Client: The target is a DUF600 family protein from Periweissella cryptocerci: MLENELAPLYNELSNEVIITIPKDWTEVHYLGEVESQEKSTASIFYFKEKNGNNNFIRSNDIPDIYNVSEAEYDKHIDNMDTIIVKMYREFIDNKQAPWDQIKMSLTPDGKFNVDFIYGALQNMETRLMNL
The starting nanobody is: QVQLAETGGGLVQPGGARTLSCAASESTYPPIIAGWYRQAPGKPRELVAEITLRGTTNYGDSLKGRFTISRDNAANTVNLQMNNLAPEDTALYYCNAGYFYVGGTQDYWGQGTQVTVSS

Predicted complex (target, then binder):
């Protein structure tokens, strides 16, 4: 069953995002892309610091803001990409239409929402690389 | 399934020190919060100390200063340094760790390690 195969991957993705955030946090919004047949991937997320100023921080600013090495950050991003490729493969293996974007929202108590987006890569304004 | 293993308990003289250690097995990711609780005979279980993934600590009333919790990311352990121990510190000490899980965090408990301070 597709949902049974996805559940552990949701946990893997969630935890990979969490270990990338160098501060206590209150909410996270993850966005991932997989181009057809895994030709390219991209991952980014936005989060709010606990006891912060209620502004979102873009994940690719983590190295500069928190003095974390770019190599360490890039490794976490690469791991996220690997996980969403596994999710993409699960859809293919279960003969489901393949999506091209995934959105995931998290709070520290484990509440989450996941949306799979189809046809997003056909529109340059929705491509993750243009955001 | 995550299993927590406590070490470091035993018999200690008054005024002595002990370090308790908690190691997790069978987990790919670190806990988002971990800590130590204790229960003396006839008393409710009480918080001793807890520490978040990012190092924010919280101590039970009157224990700060004598007890220090720390997190060793390389060893994947959560340690409790206890100093100036007294008979009232005699208790069963439990490791607790909370792991992020979609749908709700999951708490795990160790079996406990006895610390006995001789009178």
């Amino acid at each position: 069953m597709l949902e049974n195969e996805l559940a552990p991957l949701y946990n893997e993705l969630s935890n990979e995002v969490i270990i990338t955030i160098p501060k206590d946090w209150t909410e996270v919004h993850y966005l991932g892309e997989v181009e057809s047949q895994e030709k390219s991937t991209a991952s980014i997320f936005y989060f709010k610091e606990k006891n912060g100023n209620n502004n979102f921080i873009r994940s690719n600013d983590i190295p500069d803001i928190y003095n974390v090495s770019e190599a360490e950050y890039d490794k976490h991003i690469d791991n996220m990409d690997t996980i969403i490729v596994k999710m993409y493969r699960e859809f293919i293996d279960n003969k489901q239409a393949p999506w091209d974007q995934i959105k995931m929202s998290l709070t520290p108590d484990g509440k989450f929402n996941v949306d799979f987006i189809y046809g997003a890569l056909q529109n340059m304004e929705t491509r993750l690389m243009n955001l | 399934q995550v299993q927590l293993a406590e070490t470091g308990g035993g018999l200690v003289q008054p005024g002595g020190a002990r370090t308790l250690s908690c190691a997790a097995s069978e987990s790919t990711y670190p806990p988002i919060i971990a800590g130590w609780y204790r229960q003396a005979p006839g008393k409710p279980r009480e918080l001793v100390a807890e520490i978040t993934l990012r190092g924010t600590t919280n101590y039970g009333d009157s224990l700060k200063g004598r007890f220090t919790i720390s997190r060793d990311n390389a060893a994947n352990t959560v340690n409790l340094q206890m100093n100036n121990l007294a008979p009232e510190d005699t208790a069963l000490y439990y490791c607790n760790a909370g792991y992020f899980y979609v749908g709700g965090t999951q708490d795990y408990w160790g079996q406990g390690t006895q610390v006995t301070v001789s009178s």

Consultant: All structures and binding outcomes here are predictions, with no measurements behind them.

Client: Numbering each chain sequentially, the first candidate is Y101S in CDR3. Binder Tyr101 only grazes target Asn11 and Gly110. What happens?

Consultant: The swap is expected to reduce affinity, so the starting nanobody remains the template, the design we build on. Ser101 forms backbone hydrogen bonds with target Gly110 and Phe112, but binder Gly103 loses its bond to Gly110, among other shifts. The loop may settle less favorably without the ring.

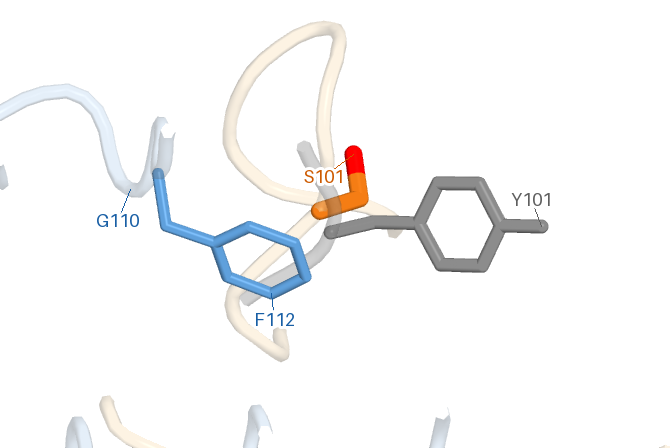
Y101S beside target Gly110 and Phe112, with the old binder overlaid on the new pose (old side chain gray, new orange, target blue). Dashes in these pictures mark polar contacts in a single prediction; the text counts only contacts that most of the models share.

Client: And G104K? Binder Gly104 lightly brushes target Asp109 and Gly110.

Consultant: Predicted affinity falls. Despite its positive charge, lysine engages Asp109 no more closely, and binder Tyr29 loses its hydrogen bond to the target's Glu12 backbone. Glycine's flexibility may suit this loop.

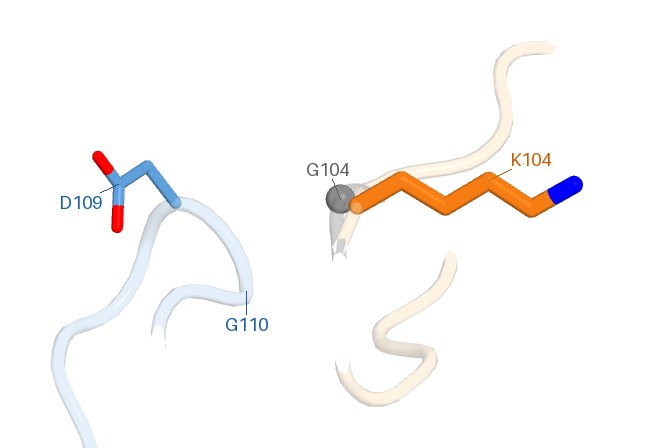
G104K near target Asp109 and Gly110.

Client: What about I33T in CDR1? Binder Ile33 has no lasting contact with the target.

Consultant: This is expected to enhance affinity, and it becomes the template. Thr33 also stays off the target, but binder Thr52 now rests against target Asp24, suggesting an indirect effect on CDR2.

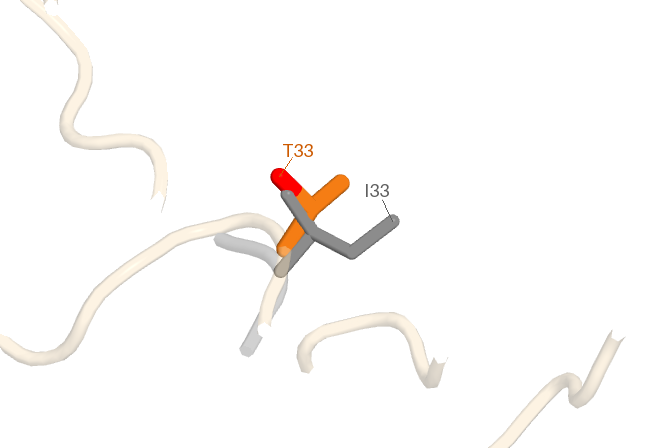
I33T, with no target residue close enough to show.

Client: Next is R54N/F100M/G104R. Binder Arg54 hydrogen-bonds to the backbone of target Ile19 and Ile21 and lies against Pro22 and Lys23. Binder Phe100 nestles among target Ser14, Ile18, Leu106, Pro108 and Gly110, while Gly104 is peripheral.

Consultant: Expect sharply reduced affinity. No reliable binding arrangement emerges, so the new contacts are unknown. Losing arginine's reach and phenylalanine's ring could undo two anchors, but no single swap can be blamed.

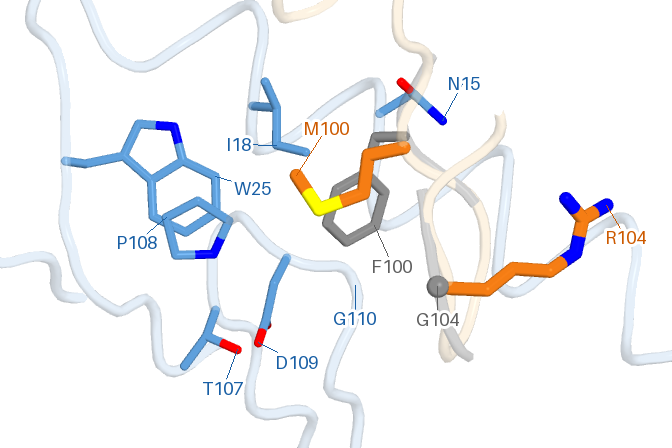
F100M/G104R overlaid on the earlier pose, near target Ile18, Pro108 and Asp109.

Client: How about Y29V? Binder Tyr29 lies along a target helix at Glu12, Asn15, Glu16 and Ile19, hydrogen-bonding to Glu16 and the Glu12 backbone.

Consultant: It is expected to reduce affinity greatly. Valine touches only Asn15, probably because it is too short to cover the helix, and it has no hydroxyl for hydrogen bonding.

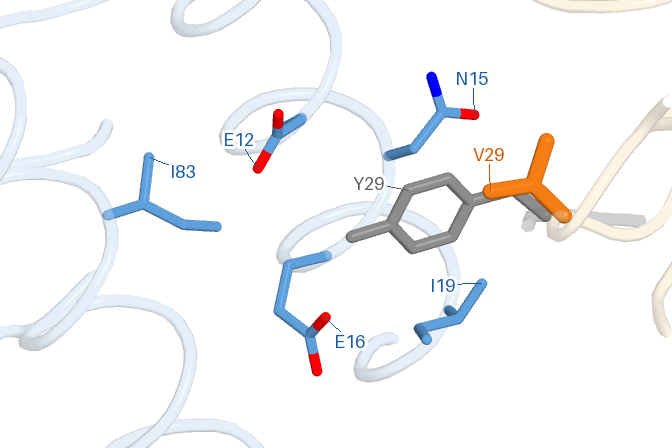
Y29V facing target Glu12, Asn15, Glu16 and Ile19.

Client: Y29W/V102I replaces that tyrosine and binder Val102, which sits against target Tyr10, Asn11 and Phe112. How does it fare?

Consultant: Predicted affinity drops steeply. Ile102 keeps valine's contacts, and Trp29 covers the helix but lacks tyrosine's hydrogen bonds. Binder Thr52 and Thr56 also lose their bonds to target Asp24. An aromatic ring alone may be insufficient, though the bulkier isoleucine could contribute.

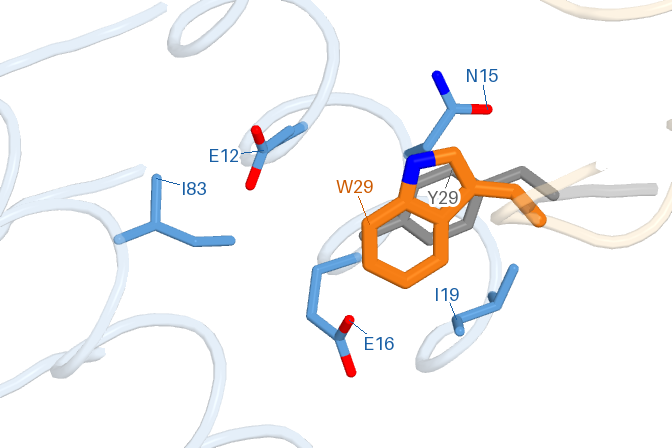
Y29W facing target Glu12, Asn15, Glu16 and Ile19.

Client: What of T52A/Y101R/Q106E? Binder Thr52 touches and hydrogen-bonds to target Asp24, Tyr101 skims the target, and Gln106 makes no regular contact.

Consultant: Together they are expected to enhance affinity, and all three enter the template. The new residues hardly touch the target, but binder Arg54 and Gly55 gain backbone hydrogen bonds to Asp24, while Tyr29 and Val102 shed some packing. The smaller alanine may let CDR2 close around Asp24, although the swaps' effects cannot be separated.

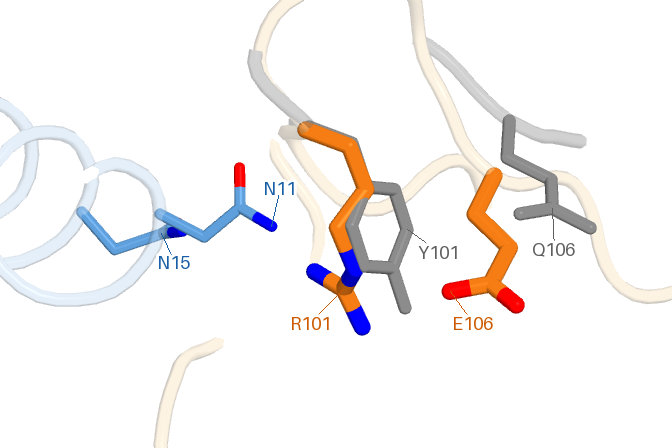
Y101R/Q106E with target Asn11 and Asn15.

Client: And P30G? Binder Pro30 leans on target Ile19.

Consultant: Reduced affinity is the prediction. Glycine gives up that hydrophobic contact and may also loosen CDR1.

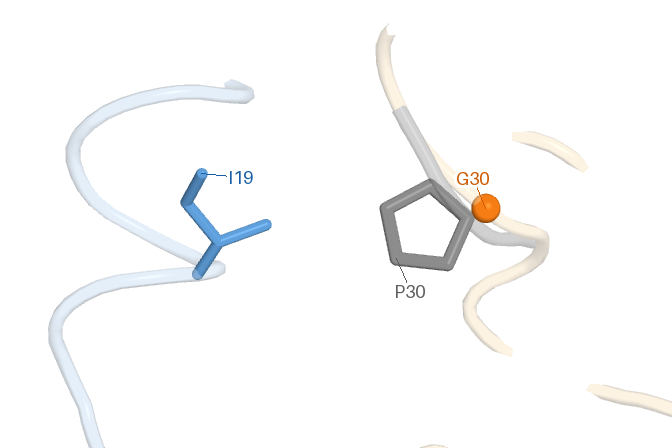
P30G beside target Ile19.

Client: What does R54K do? Binder Arg54 now engages target Asp24 as well as Ile19, Ile21, Pro22 and Lys23.

Consultant: A large reduction in affinity is expected. Lysine keeps the older contacts, but binder positions 54 to 56 all lose their backbone bonds to Asp24, and Thr56 leaves target Lys50. Charge alone seems insufficient; arginine's flat guanidinium group may help position the whole loop.

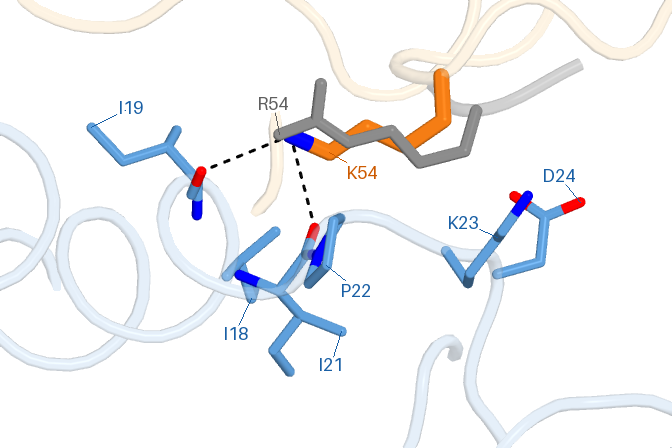
R54K with target Ile19, Ile21, Pro22, Lys23 and Asp24.

Client: Consider Y29R. In this template, binder Tyr29 covers target Asn15, Glu16 and Ile19 and hydrogen-bonds to Glu16.

Consultant: That is expected to reduce affinity. Arginine touches and bonds to Asn15 only, without pairing with Glu16. Contacts gained by binder Leu53 and Val102 apparently cannot offset the lost coverage.

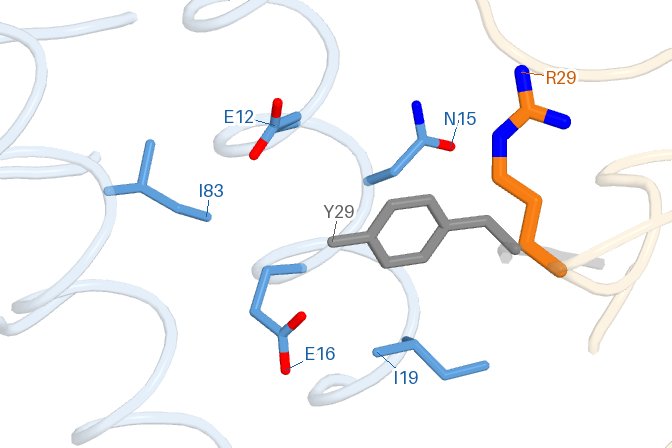
Y29R near target Asn15, Glu16 and Ile19.

Client: What about R54P/F100M? Binder Arg54 lines the target loop leading to Asp24, and Phe100 sits by target Ile18 and Leu106.

Consultant: Modelled affinity is much reduced, and the complex is too uncertain to describe. Proline cannot donate arginine's hydrogen bonds, and flexible methionine may fit less snugly than a ring. Either could matter.

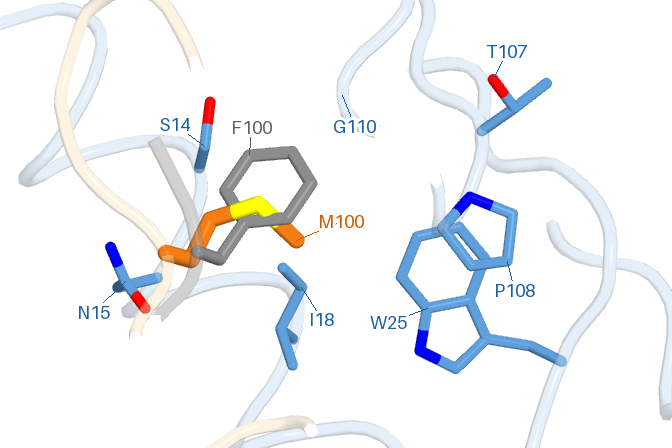
F100M overlaid on the earlier pose, near target Ser14, Ile18 and Pro108.

Client: R54A/G98A/F100Y changes the same two residues plus binder Gly98, which has no stable target contact. What follows?

Consultant: This too is expected to reduce affinity severely, with no dependable placement. Alanine removes arginine's reach, tyrosine adds a hydroxyl to a largely nonpolar site, and Ala98 might strain CDR3. Their shares are unknown.

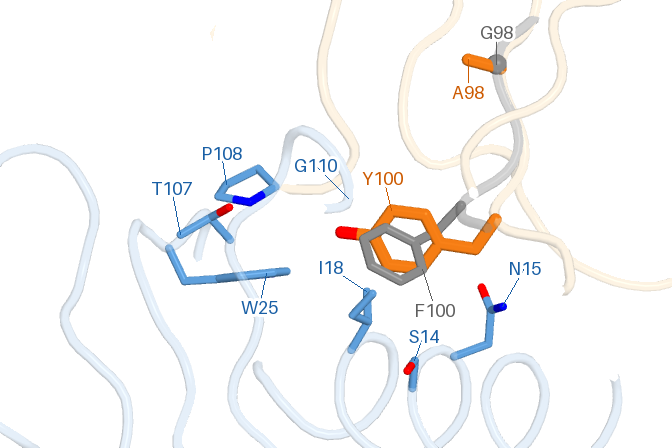
G98A/F100Y overlaid on the earlier pose, near target Ser14, Ile18 and Pro108.

Client: And A52R/L53V/T56H? Binder Ala52 and Leu53 graze target Asp24, with Leu53 also near target Ile18. Binder Thr56 bonds to Asp24 through backbone and side chain and touches target Lys50.

Consultant: The prediction is a major loss of affinity, without a trustworthy structure. Larger side chains at 52 and 56 may crowd Asp24, but that is conjecture.

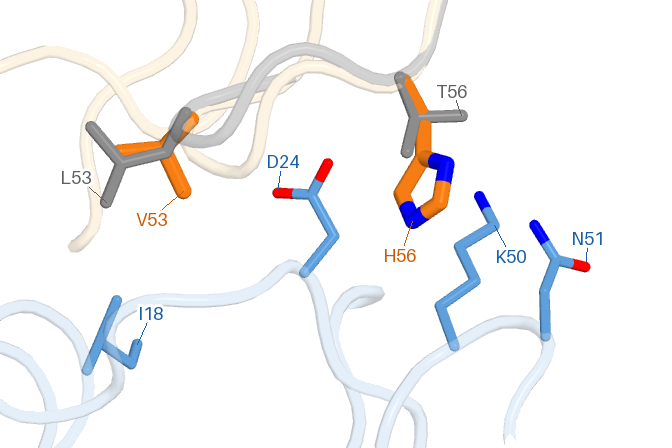
L53V/T56H overlaid on the earlier pose, near target Ile18, Asp24 and Lys50.

Client: How does A34M/T105V do? Neither binder Ala34 nor Thr105 consistently touches the target in this template.

Consultant: The pair is expected to enhance affinity and joins the template. Val105 rests against target Asp109, while Met34 stays off the interface. The gain could reflect that contact, better packing within the nanobody, or both.

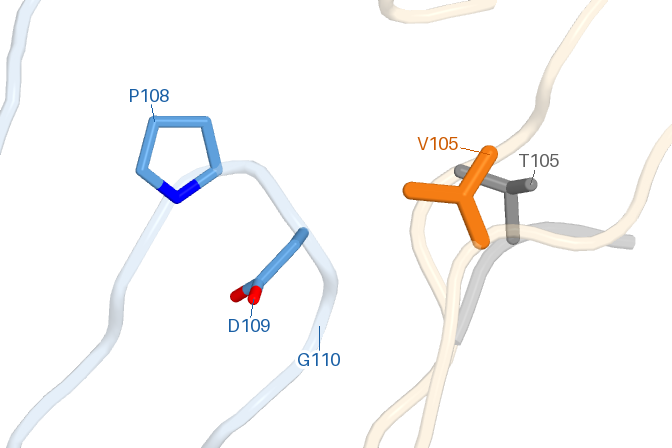
T105V beside target Pro108, Asp109 and Gly110.

Client: What about Y29Q? Binder Tyr29 spans target Asn15, Glu16 and Ile19, bonding to Glu16 and the Glu12 backbone.

Consultant: Expect greatly reduced affinity. Glutamine touches and bonds to Asn15 alone, and binder Phe100 loses its backbone bond to that residue. Across the replacements tried, this position seems to need ring and hydroxyl together.

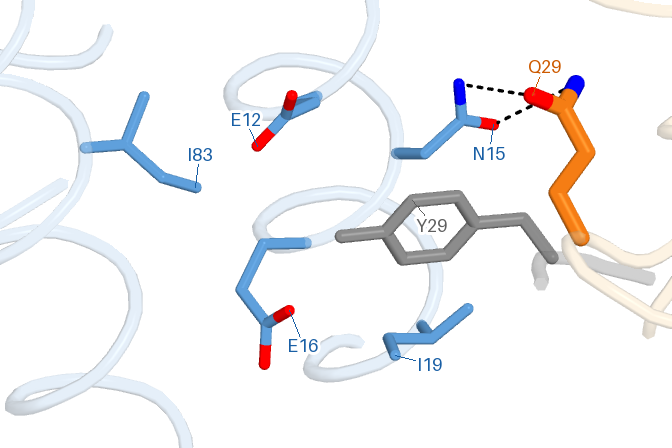
Y29Q facing target Glu12, Asn15, Glu16 and Ile19.

Client: Which design is best overall?

Consultant: The one carrying I33T/A34M/T52A/Y101R/T105V/Q106E. Its interface is confidently modelled, and its predicted affinity is far above the starting nanobody's: QVQLAETGGGLVQPGGARTLSCAASESTYPPITMGWYRQAPGKPRELVAEIALRGTTNYGDSLKGRFTISRDNAANTVNLQMNNLAPEDTALYYCNAGYFRVGGVEDYWGQGTQVTVSS

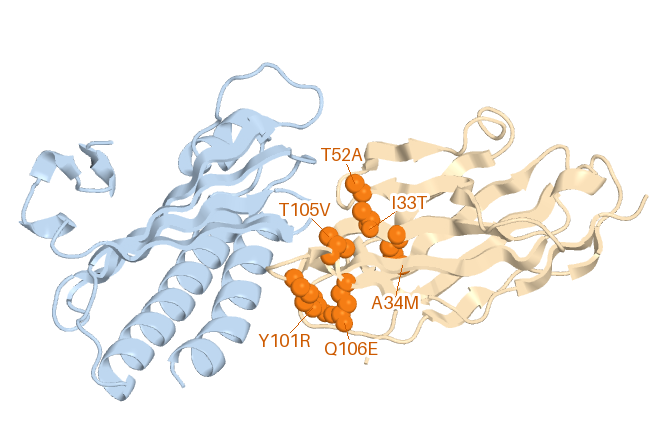
The final complex, with the target pale blue, the binder pale orange and the changed side chains as orange spheres.

Client: So what does this target want from a binder?

Consultant: The predictions favor three contact areas. In CDR1, Tyr29 supplies a ring and hydroxyl against the target helix at Glu16, with rigid Pro30 against target Ile19. In CDR2, Arg54 bonds to the target backbone and joins compact Gly55 and hydroxyl-bearing Thr56 around target Asp24. In CDR3, hydrophobic Phe100 lies by target Ile18 and Leu106, Val102 by target Tyr10 and Phe112, and Val105 by target Asp109, while Gly103 makes a backbone bond to target Gly110.

They argue against replacing binder Tyr29, Pro30 or Arg54, and against serine at 101 or lysine at 104. Changing Phe100 or crowding CDR2 also looks risky, though only combined swaps suggest it. The predicted gains come from keeping the anchors and adjusting residues around them.